Molecular recognition of a beetle caspase recruitment domain by a nanobody

The site on this caspase recruitment domain from Popillia japonica poses a problem of mixed chemistry. Its helices display aliphatic and aromatic groups beside an arginine, a histidine and acidic residues. A partner must cover the nonpolar surface without stranding charges away from water.

Target sequence: MDIKQVLTLRNLHSNIVHQCNFQMLLPHLMEHCVFSREDYPLCHKNGIHLGDEILFVLPTKGPQAFNHFVRALEETKQQNIADHIMKTLNEF

Starting nanobody: QVQLVESGGGLVQTGGSLRLSCAASGRTFSLISMGWFRQAPGKEREFVSSIESDGSRTFYANSVKGRFTISRDNAKNTVYLQMNSLKAEDTAVYYCAALVDFGYGGRPRLAVLYWGQGTQVTVSS

Modelled complex:
């Protein structure tokens, strides 16, 4: 993941964790191979804890992980969050 | 696509000093925290020191406090580790790391984005 993408997620961390439905995102992130079988312990987390863990490990999930995260938000009708992320990234 | 290149390692006697350098490629050096980790043979890699992107805060493992000093020069895209009063226990491969802190509250949670290739430090008794 590119440094500006990582810093965008870090700067928006509180907004994303409190606004995003991560339970809806998990199947899409797994379908796009962002998360693997080793990430199944995340399924036991919920709410803010799930968001914190997803955002912490996401930078380690390859060069396309950011794009897949944004796509997952769009696919789960969380476009307002996706738009905020992309606007913040583009202002770097 | 940040490359980190360490230098300054070598052989030194107990009580001696070394200065490690880490040159970073790219224009984003001033946006990120930097740190040093070390790995002794047969042990896991451990935290040594870190410095925030603007140099305003520094952090040290208890085993090196008072002996090691981290610094950075953002104009040269370089981070340094001054190691004084070296002990045999300091023998390890030292790695430079690019860091982002995801911690909330008072406890840091450091994500390592990029590792250097490492430089060997050997302290003979």
């Amino acid at each position: 993941m590119d440094i500006k993408q990582v810093l965008t997620l870090r700067n928006l961390h509180s907004n994303i964790v409190h606004q995003c439905n991560f339970q809806m995102l998990l199947p899409h992130l797994m379908e796009h191979c962002v998360f693997s079988r080793e990430d199944y312990p995340l399924c036991h987390k919920n709410g803010i804890h799930l968001g914190d863990e997803i955002l912490f490990v996401l930078p380690t999930k390859g060069p396309q992980a950011f794009n897949h995260f944004v796509r997952a938000l769009e696919e789960t009708k969380q476009q307002n969050i996706a738009d905020h992320i992309m606007k913040t990234l583009n202002e770097f | 696509q940040v490359q980190l290149v360490e230098s300054g390692g070598g052989l030194v006697q107990t009580g001696g000093s070394l200065r490690l350098s880490c040159a970073a490629s790219g224009r984003t050096f001033s946006l990120i925290s930097m740190g040093w980790f070390r790995q002794a043979p047969g042990k896991e890699r451990e935290f040594v020191s870190s410095i925030e992107s603007d140099g305003s805060r520094t952090f040290y493992a208890n085993s090196v406090k008072g002996r090691f000093t981290i610094s950075r020069d953002n104009a040269k895209n370089t981070v340094y580790l001054q190691m004084n009063s070296l002990k045999a226990e300091d023998t390890a491969v030292y790695y430079c790391a690019a860091l982002v802190d995801f911690g909330y509250g008072g406890r840091p949670r450091l994500a390592v984005l990029y590792w250097g290739q490492g430089t060997q430090v050997t302290v003979s008794s």

All structures and binding effects described here are computed, not measured. Residues are numbered sequentially along each chain, not by an antibody convention. Each round makes substitutions in the working design, the best nanobody so far, and is compared with it. The starting nanobody meets the target mainly through its first and third binding loops, CDR1 and CDR3.

Round 1. The substitutions p.Tyr104Met/p.Arg109Tyr alter CDR3, where Tyr104 lies against target His13 and Ser14, and Arg109 pairs with target Glu53 while touching Phe56. The variant is expected to be a weaker binder. It has no reliable pose, so the loss of the ring cannot be separated from that of the salt bridge.

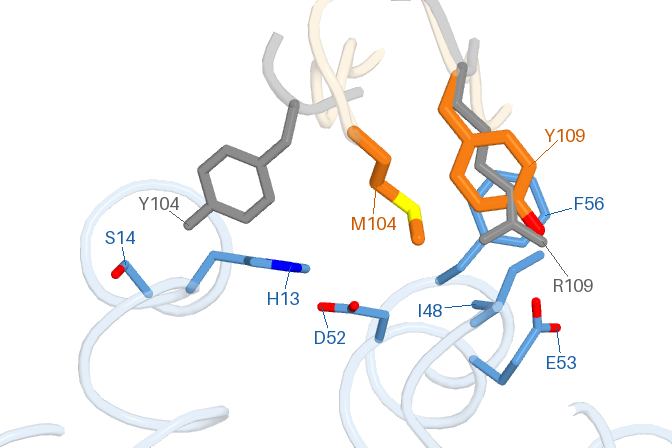
Substitutions p.Tyr104Met/p.Arg109Tyr near target His13, Ser14, Glu53 and Phe56, with old side chains gray, new ones orange and target residues blue. Each close-up shows one of several predicted models, with close polar atoms joined by dashes; some don't hold up in repeat predictions, and the text doesn't count them.

Round 2. In p.Thr28Ser/p.Tyr104Trp/p.Arg109Ser, the same CDR3 positions change along with CDR1 Thr28, which touches target Ile3. This combination underperforms in silico. Its placement is uncertain; removal of Arg109, shared with round 1, is one possible cause.

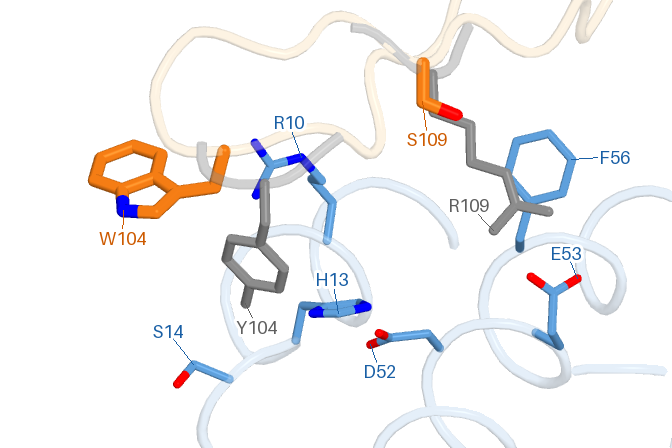
Substitutions p.Tyr104Trp/p.Arg109Ser laid onto the earlier pose, near target His13, Ser14, Glu53 and Phe56.

Round 3. The pair p.Ile32Val/p.Val100Ile shortens a CDR1 side chain resting on target Ile3 and lengthens a CDR3 side chain against target Val6 and Arg10. The modelled interface deteriorates, and no dependable arrangement emerges. Both substitutions preserve nonpolar character, so shape may matter at one or both positions.

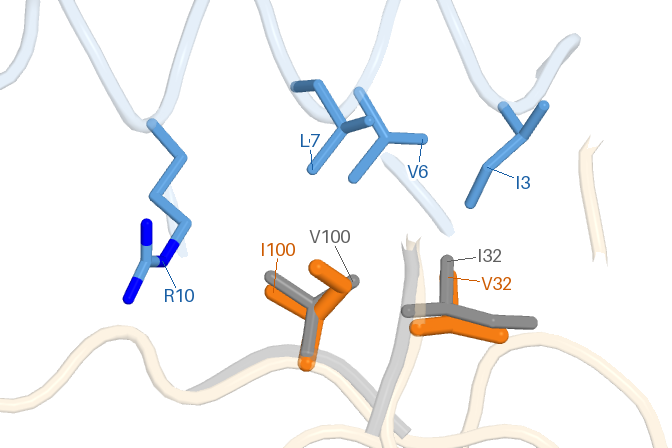
Substitutions p.Ile32Val/p.Val100Ile beside target Ile3, Val6, Leu7 and Arg10.

Round 4. With p.Ala111Leu, a CDR3 residue that only grazes target Phe56 becomes larger. The substitution is expected to help and enters the working design. Leu111 reaches both Phe56 and Pro59 of the target, probably burying nonpolar surface that a methyl group cannot cover. The gain comes although nanobody Asp101 loses its backbone hydrogen bond to target Arg10 and nanobody Phe102 leaves Pro59.

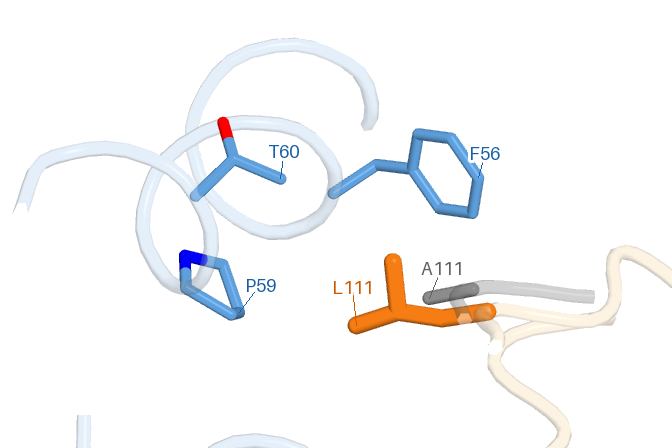
Substitution p.Ala111Leu beside target Phe56, Pro59 and Thr60.

Round 5. In CDR1, p.Leu31Pro replaces a leucine that now contacts target Lys4 and Leu7. A weaker binder is expected. Proline hardly reaches Leu7, while nanobody Val100 and Tyr114 lose contact with target Leu7 and Ile3, respectively. Its short, rigid ring may disturb neighboring packing.

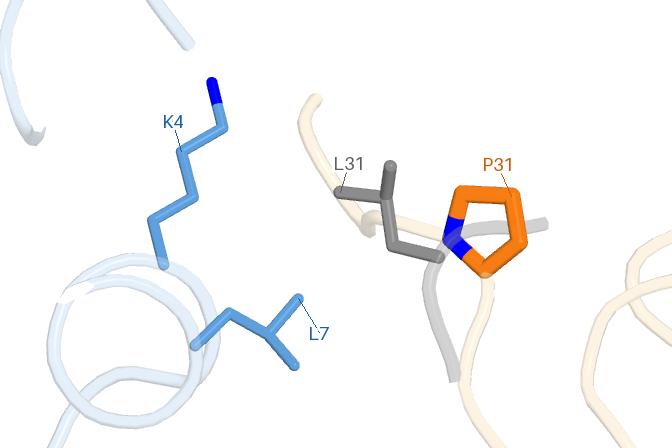
Substitution p.Leu31Pro beside target Lys4 and Leu7.

Round 6. The pair p.Leu31Ile/p.Asp101Thr changes that same leucine and a CDR3 aspartate that brushes target Arg10. Predicted binding is about the same, and the working design stands. Ile31 touches target Ile3 and Leu7, Thr101 remains marginal, and nanobody Tyr104 gains contact with target Val17 and Ile48. Isoleucine plausibly preserves the nonpolar reach that proline lacks.

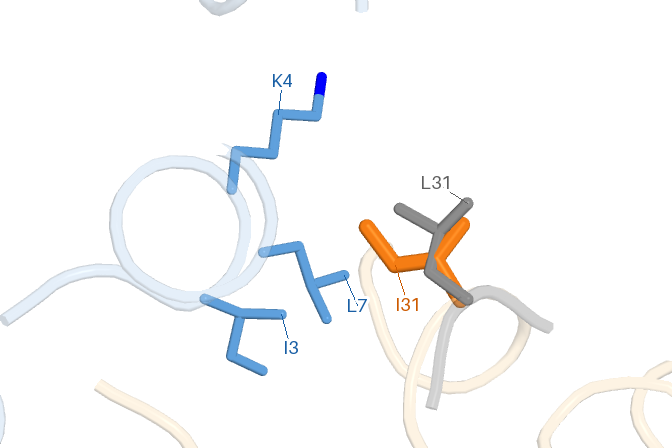
Substitution p.Leu31Ile beside target Ile3, Lys4 and Leu7.

Round 7. A hydroxyl is added by p.Phe102Tyr to the CDR3 ring that sits against target Val6, Arg10, Leu55 and Phe56. The modelled interface is comparable, so phenylalanine stays. Tyr102 contacts target Arg10, His13 and Phe56. Nanobody Asp101 recovers its backbone hydrogen bond, but Val100 loses target Val6 and Leu7, changes that may offset each other.

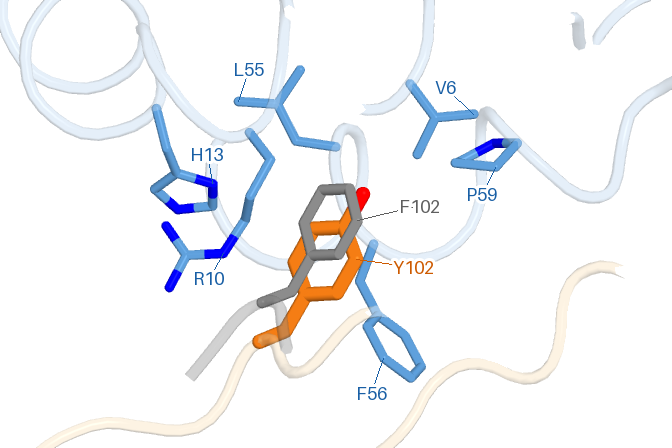
Substitution p.Phe102Tyr among target Val6, Arg10, His13, Leu55 and Phe56.

Round 8. In p.Phe102Asp/p.Gly105Ser, that ring becomes a carboxylate, and a CDR3 glycine with no persistent target contact gains a side chain. The variant is expected to be a much weaker binder. It cannot be placed reliably. A charge probably suits the ring's largely nonpolar surroundings poorly, although the serine may also contribute.

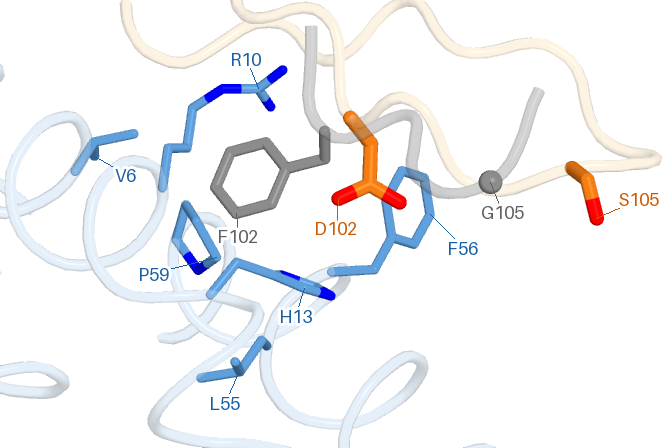
Substitutions p.Phe102Asp/p.Gly105Ser with target Val6, Arg10, Leu55 and Phe56.

Round 9. The set p.Val100Glu/p.Tyr104His/p.Tyr114Val alters CDR3 contacts with target Val6, Leu7 and Arg10 (from Val100), His13 (from Tyr104) and Ile3 (from Tyr114). The modelled interface deteriorates sharply, leaving no trustworthy pose. Placing glutamate against aliphatic groups may be costly, but its effect is not isolated.

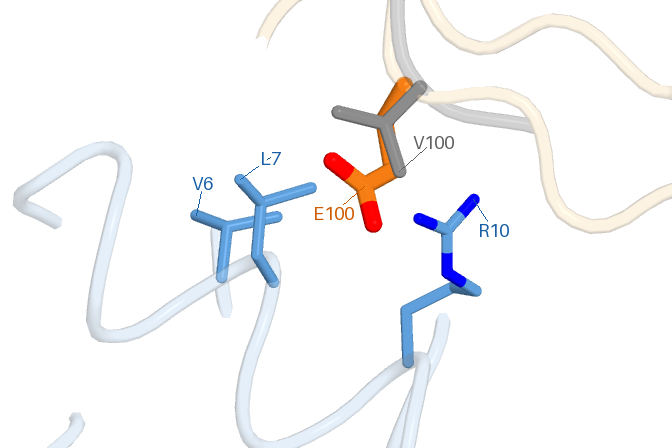
Substitution p.Val100Glu laid onto the earlier pose, beside target Val6, Leu7 and Arg10.

Round 10. The combination p.Ser33Asp/p.Asp101Asn/p.Gly103Pro changes CDR1 Ser33 and CDR3 Gly103, neither in steady contact, and Asp101, which skims target Arg10. It outperforms the working design in silico by a wide margin and replaces it. Pro103 lies against target Arg10 and His13, and nanobody Phe102 adds target Leu9 and His13. Nanobody Tyr104 leaves His13 to hydrogen-bond with target Glu53, which loses its salt bridge to nanobody Arg109. Asp33 makes no steady contact and Asn101 remains peripheral. Proline may stiffen the loop in a favorable shape, but the credit belongs to the combination.

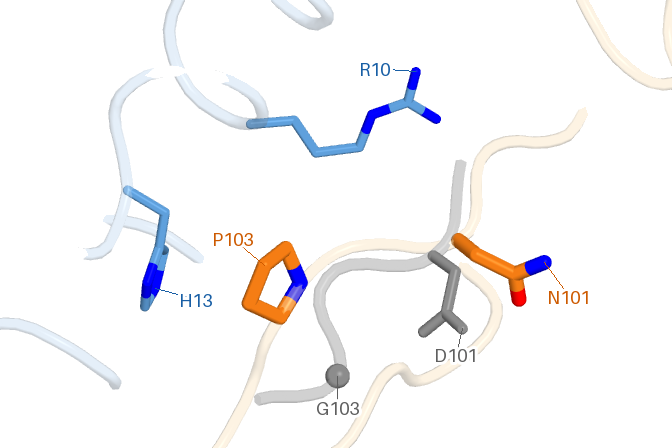
Substitutions p.Asp101Asn/p.Gly103Pro beside target Arg10 and His13.

Round 11. In p.Thr28Ile/p.Ile32Gly/p.Leu113Ser, the outgoing residues touch target Ile3 and Lys4 (Thr28), Ile3 (Ile32) and Val6 (Leu113, in CDR3). The substitutions are expected to hurt greatly. No pose is dependable, plausibly because glycine and serine strip nonpolar cover from the target's first helix.

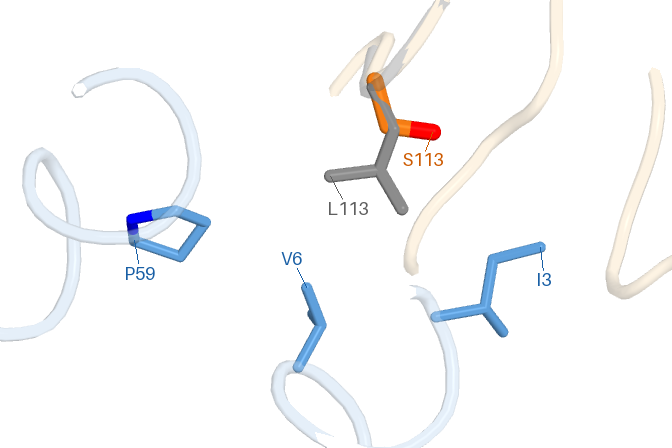
Substitution p.Leu113Ser laid onto the earlier pose, with target Ile3, Val6 and Pro59.

Round 12. The pair p.Tyr104Trp/p.Tyr114Val replaces two tyrosines. Tyr104 contacts target Asp52, Glu53 and Phe56, hydrogen-bonding to Glu53; Tyr114 touches target Ile3 and hydrogen-bonds to the Met1 backbone. The variant underperforms in silico. Trp104 keeps only its packing against the acidic residues, Val114 makes no lasting contact, and nanobody Phe102 loses target Leu9 and His13. The Arg109 salt bridge returns but apparently cannot compensate.

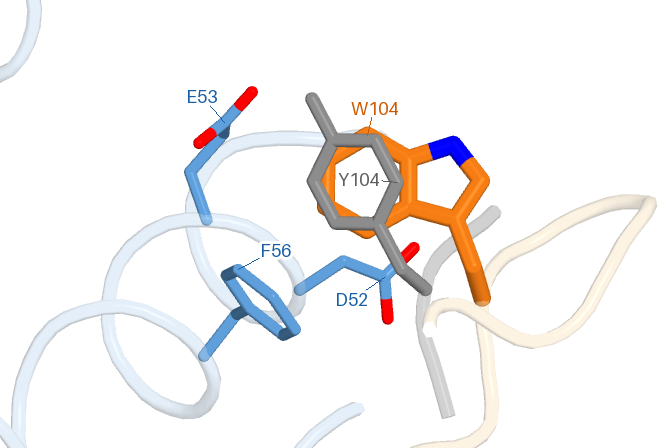
Substitution p.Tyr104Trp beside target Asp52, Glu53 and Phe56.

Round 13. With p.Leu99Gly/p.Pro108Leu, two CDR3 residues lacking steady target contacts change. The variant is expected to be a stronger binder and becomes the working design. Neither new residue engages the target, and nanobody Val2, Thr28 and Pro103 lose contact with target Ile3, Lys4 and Arg10, respectively. Contacts do not explain the gain; an effect on loop shape is possible.

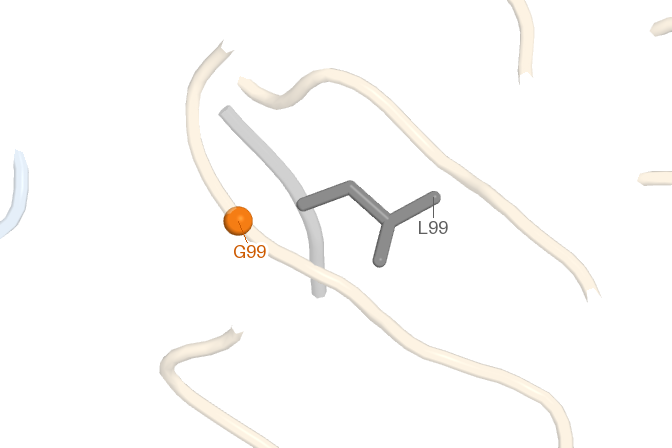
Substitution p.Leu99Gly, with no target residue close enough to be drawn.

Round 14. The pair p.Thr28Ile/p.Leu111Gln alters a contact with target Ile3 and the leucine covering target Phe56 and Pro59. It performs about equally in silico and is not retained. Ile28 still touches Ile3, while Gln111 keeps both of leucine's partners and hydrogen-bonds to the Phe56 backbone. A long, neutral side chain seems able to serve here even when polar.

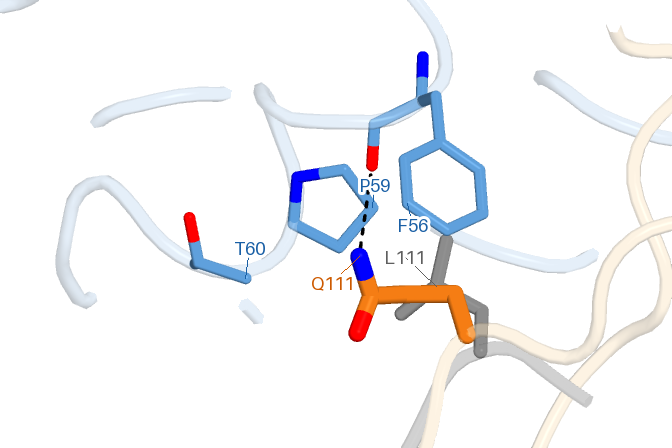
Substitution p.Leu111Gln beside target Phe56, Pro59 and Thr60.

Round 15. In p.Val100Tyr/p.Phe102Glu, Val100 starts against target Val6, Leu7 and Arg10, and Phe102 against target Val6, Leu9, Arg10, His13, Leu55 and Phe56. A far weaker binder is expected. Its placement is unresolved; as in round 8, an acid replacing the ring is a likely cause, though not isolated.

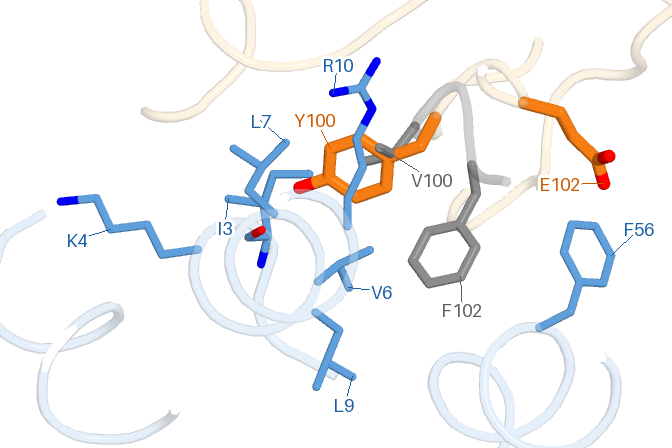
Substitutions p.Val100Tyr/p.Phe102Glu laid onto the earlier pose, among target Val6, Leu7, Leu9, Arg10 and Phe56.

Round 16. The substitution p.Pro103Lys replaces the proline resting on target His13. It is expected to hurt. Lys103 keeps that contact and adds a backbone hydrogen bond to His13, while nanobody Asp33 forms a salt bridge with target Arg10. These additions do not explain the decline, which may reflect the loss of proline's backbone restraint.

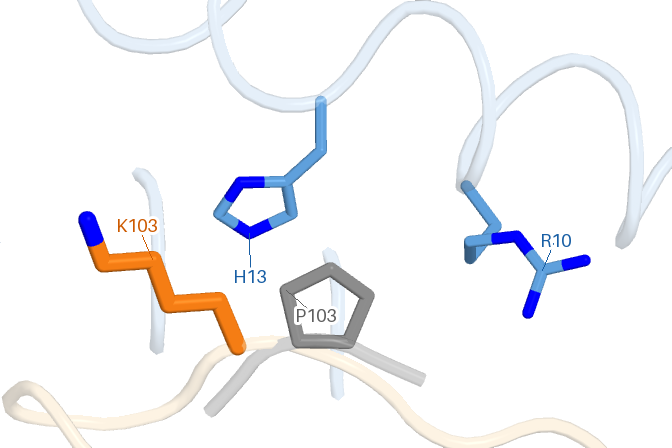
Substitution p.Pro103Lys beside target Arg10 and His13.

Round 17. On its own, p.Phe102Arg exchanges the ring spanning target Val6, Leu9, Arg10, His13, Leu55 and Phe56 for a cation. The modelled interface deteriorates severely, with no credible pose. Together with the acidic variants and the tolerated tyrosine, this suggests that the position needs a neutral aromatic group.

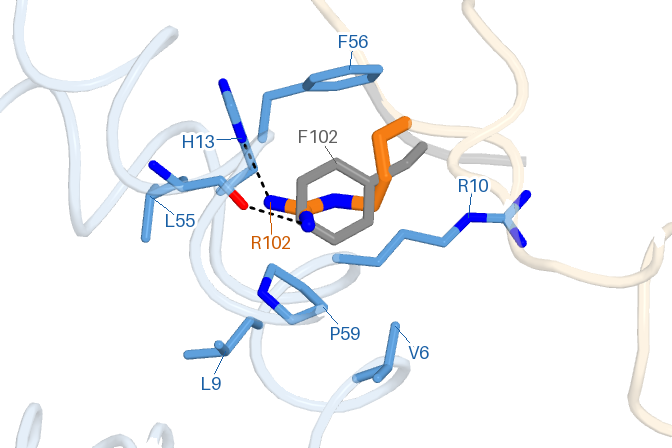
Substitution p.Phe102Arg among target Val6, Leu9, Arg10, His13, Leu55 and Phe56.

Round 18. Next, p.Val100Tyr alone enlarges the residue contacting target Val6, Leu7 and Arg10. The variant underperforms in silico. Tyr100 touches target Ile3 and Val6 but loses Leu7 and Arg10, and nanobody Leu113 leaves Val6, suggesting that the ring is too bulky. The decline is smaller than in round 15, implicating Glu102 in that larger loss.

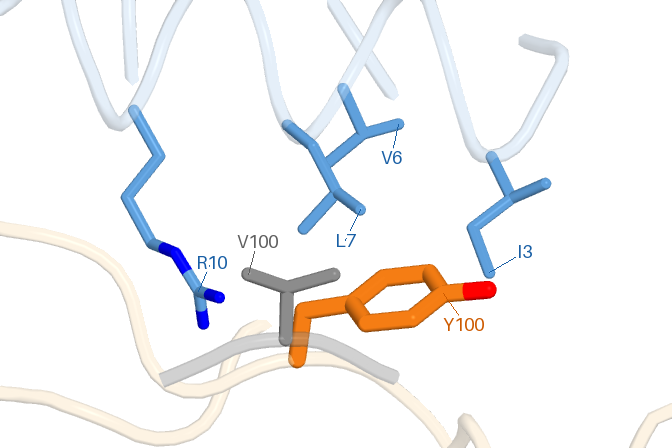
Substitution p.Val100Tyr beside target Ile3, Val6, Leu7 and Arg10.

Round 19. With p.Leu111Asp, a short acid replaces the leucine over target Phe56 and Pro59. The variant is expected to be a much weaker binder, and its position on the target is uncertain. Since glutamine is tolerated, charge and shorter reach are likelier causes than polarity itself.

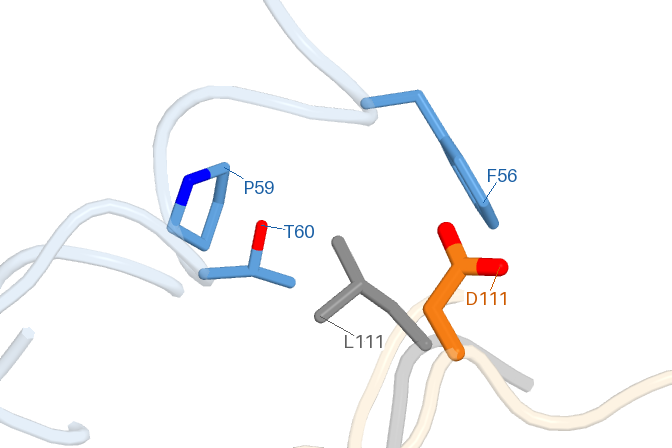
Substitution p.Leu111Asp laid onto the earlier pose, beside target Phe56, Pro59 and Thr60.

The best design overall is that of round 13, carrying p.Ser33Asp/p.Leu99Gly/p.Asp101Asn/p.Gly103Pro/p.Pro108Leu/p.Ala111Leu. It is expected to be a much stronger binder than the starting nanobody, and its interface is modelled with confidence.

Final nanobody: QVQLVESGGGLVQTGGSLRLSCAASGRTFSLIDMGWFRQAPGKEREFVSSIESDGSRTFYANSVKGRFTISRDNAKNTVYLQMNSLKAEDTAVYYCAAGVNFPYGGRLRLLVLYWGQGTQVTVSS

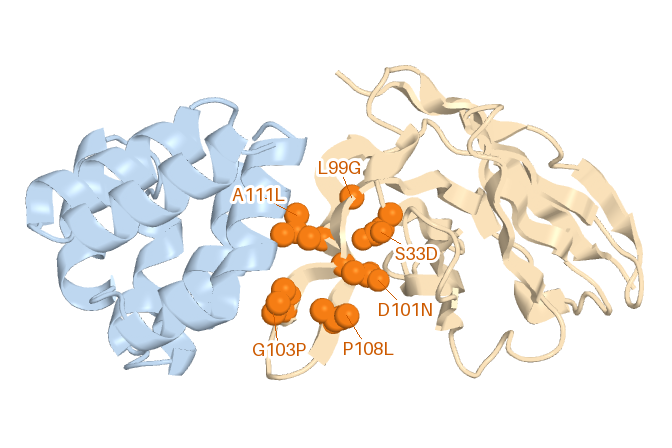
The whole final complex, with the target pale blue, the nanobody pale orange and side chains that differ from the start as orange spheres.

The predictions favor a largely nonpolar interface centered on nanobody Phe102, whose ring spans target Val6, Leu9, Arg10, His13, Leu55 and Phe56; tyrosine is tolerated there. They favor compact Val100 against target Val6, Leu7 and Arg10, proline at nanobody position 103 beside target His13, and a long, uncharged residue at position 111 over target Phe56 and Pro59. Tested only in combinations, nanobody Ile32 and Leu113 appear worth keeping against target Ile3 and Val6, as does Tyr104 for its hydrogen bond to target Glu53. In the nanobody, the predictions disfavor charge at position 102, an acid at 111, bulk at 100 and proline at 31, and they give little reason to trade close packing or loop restraint for an extra salt bridge.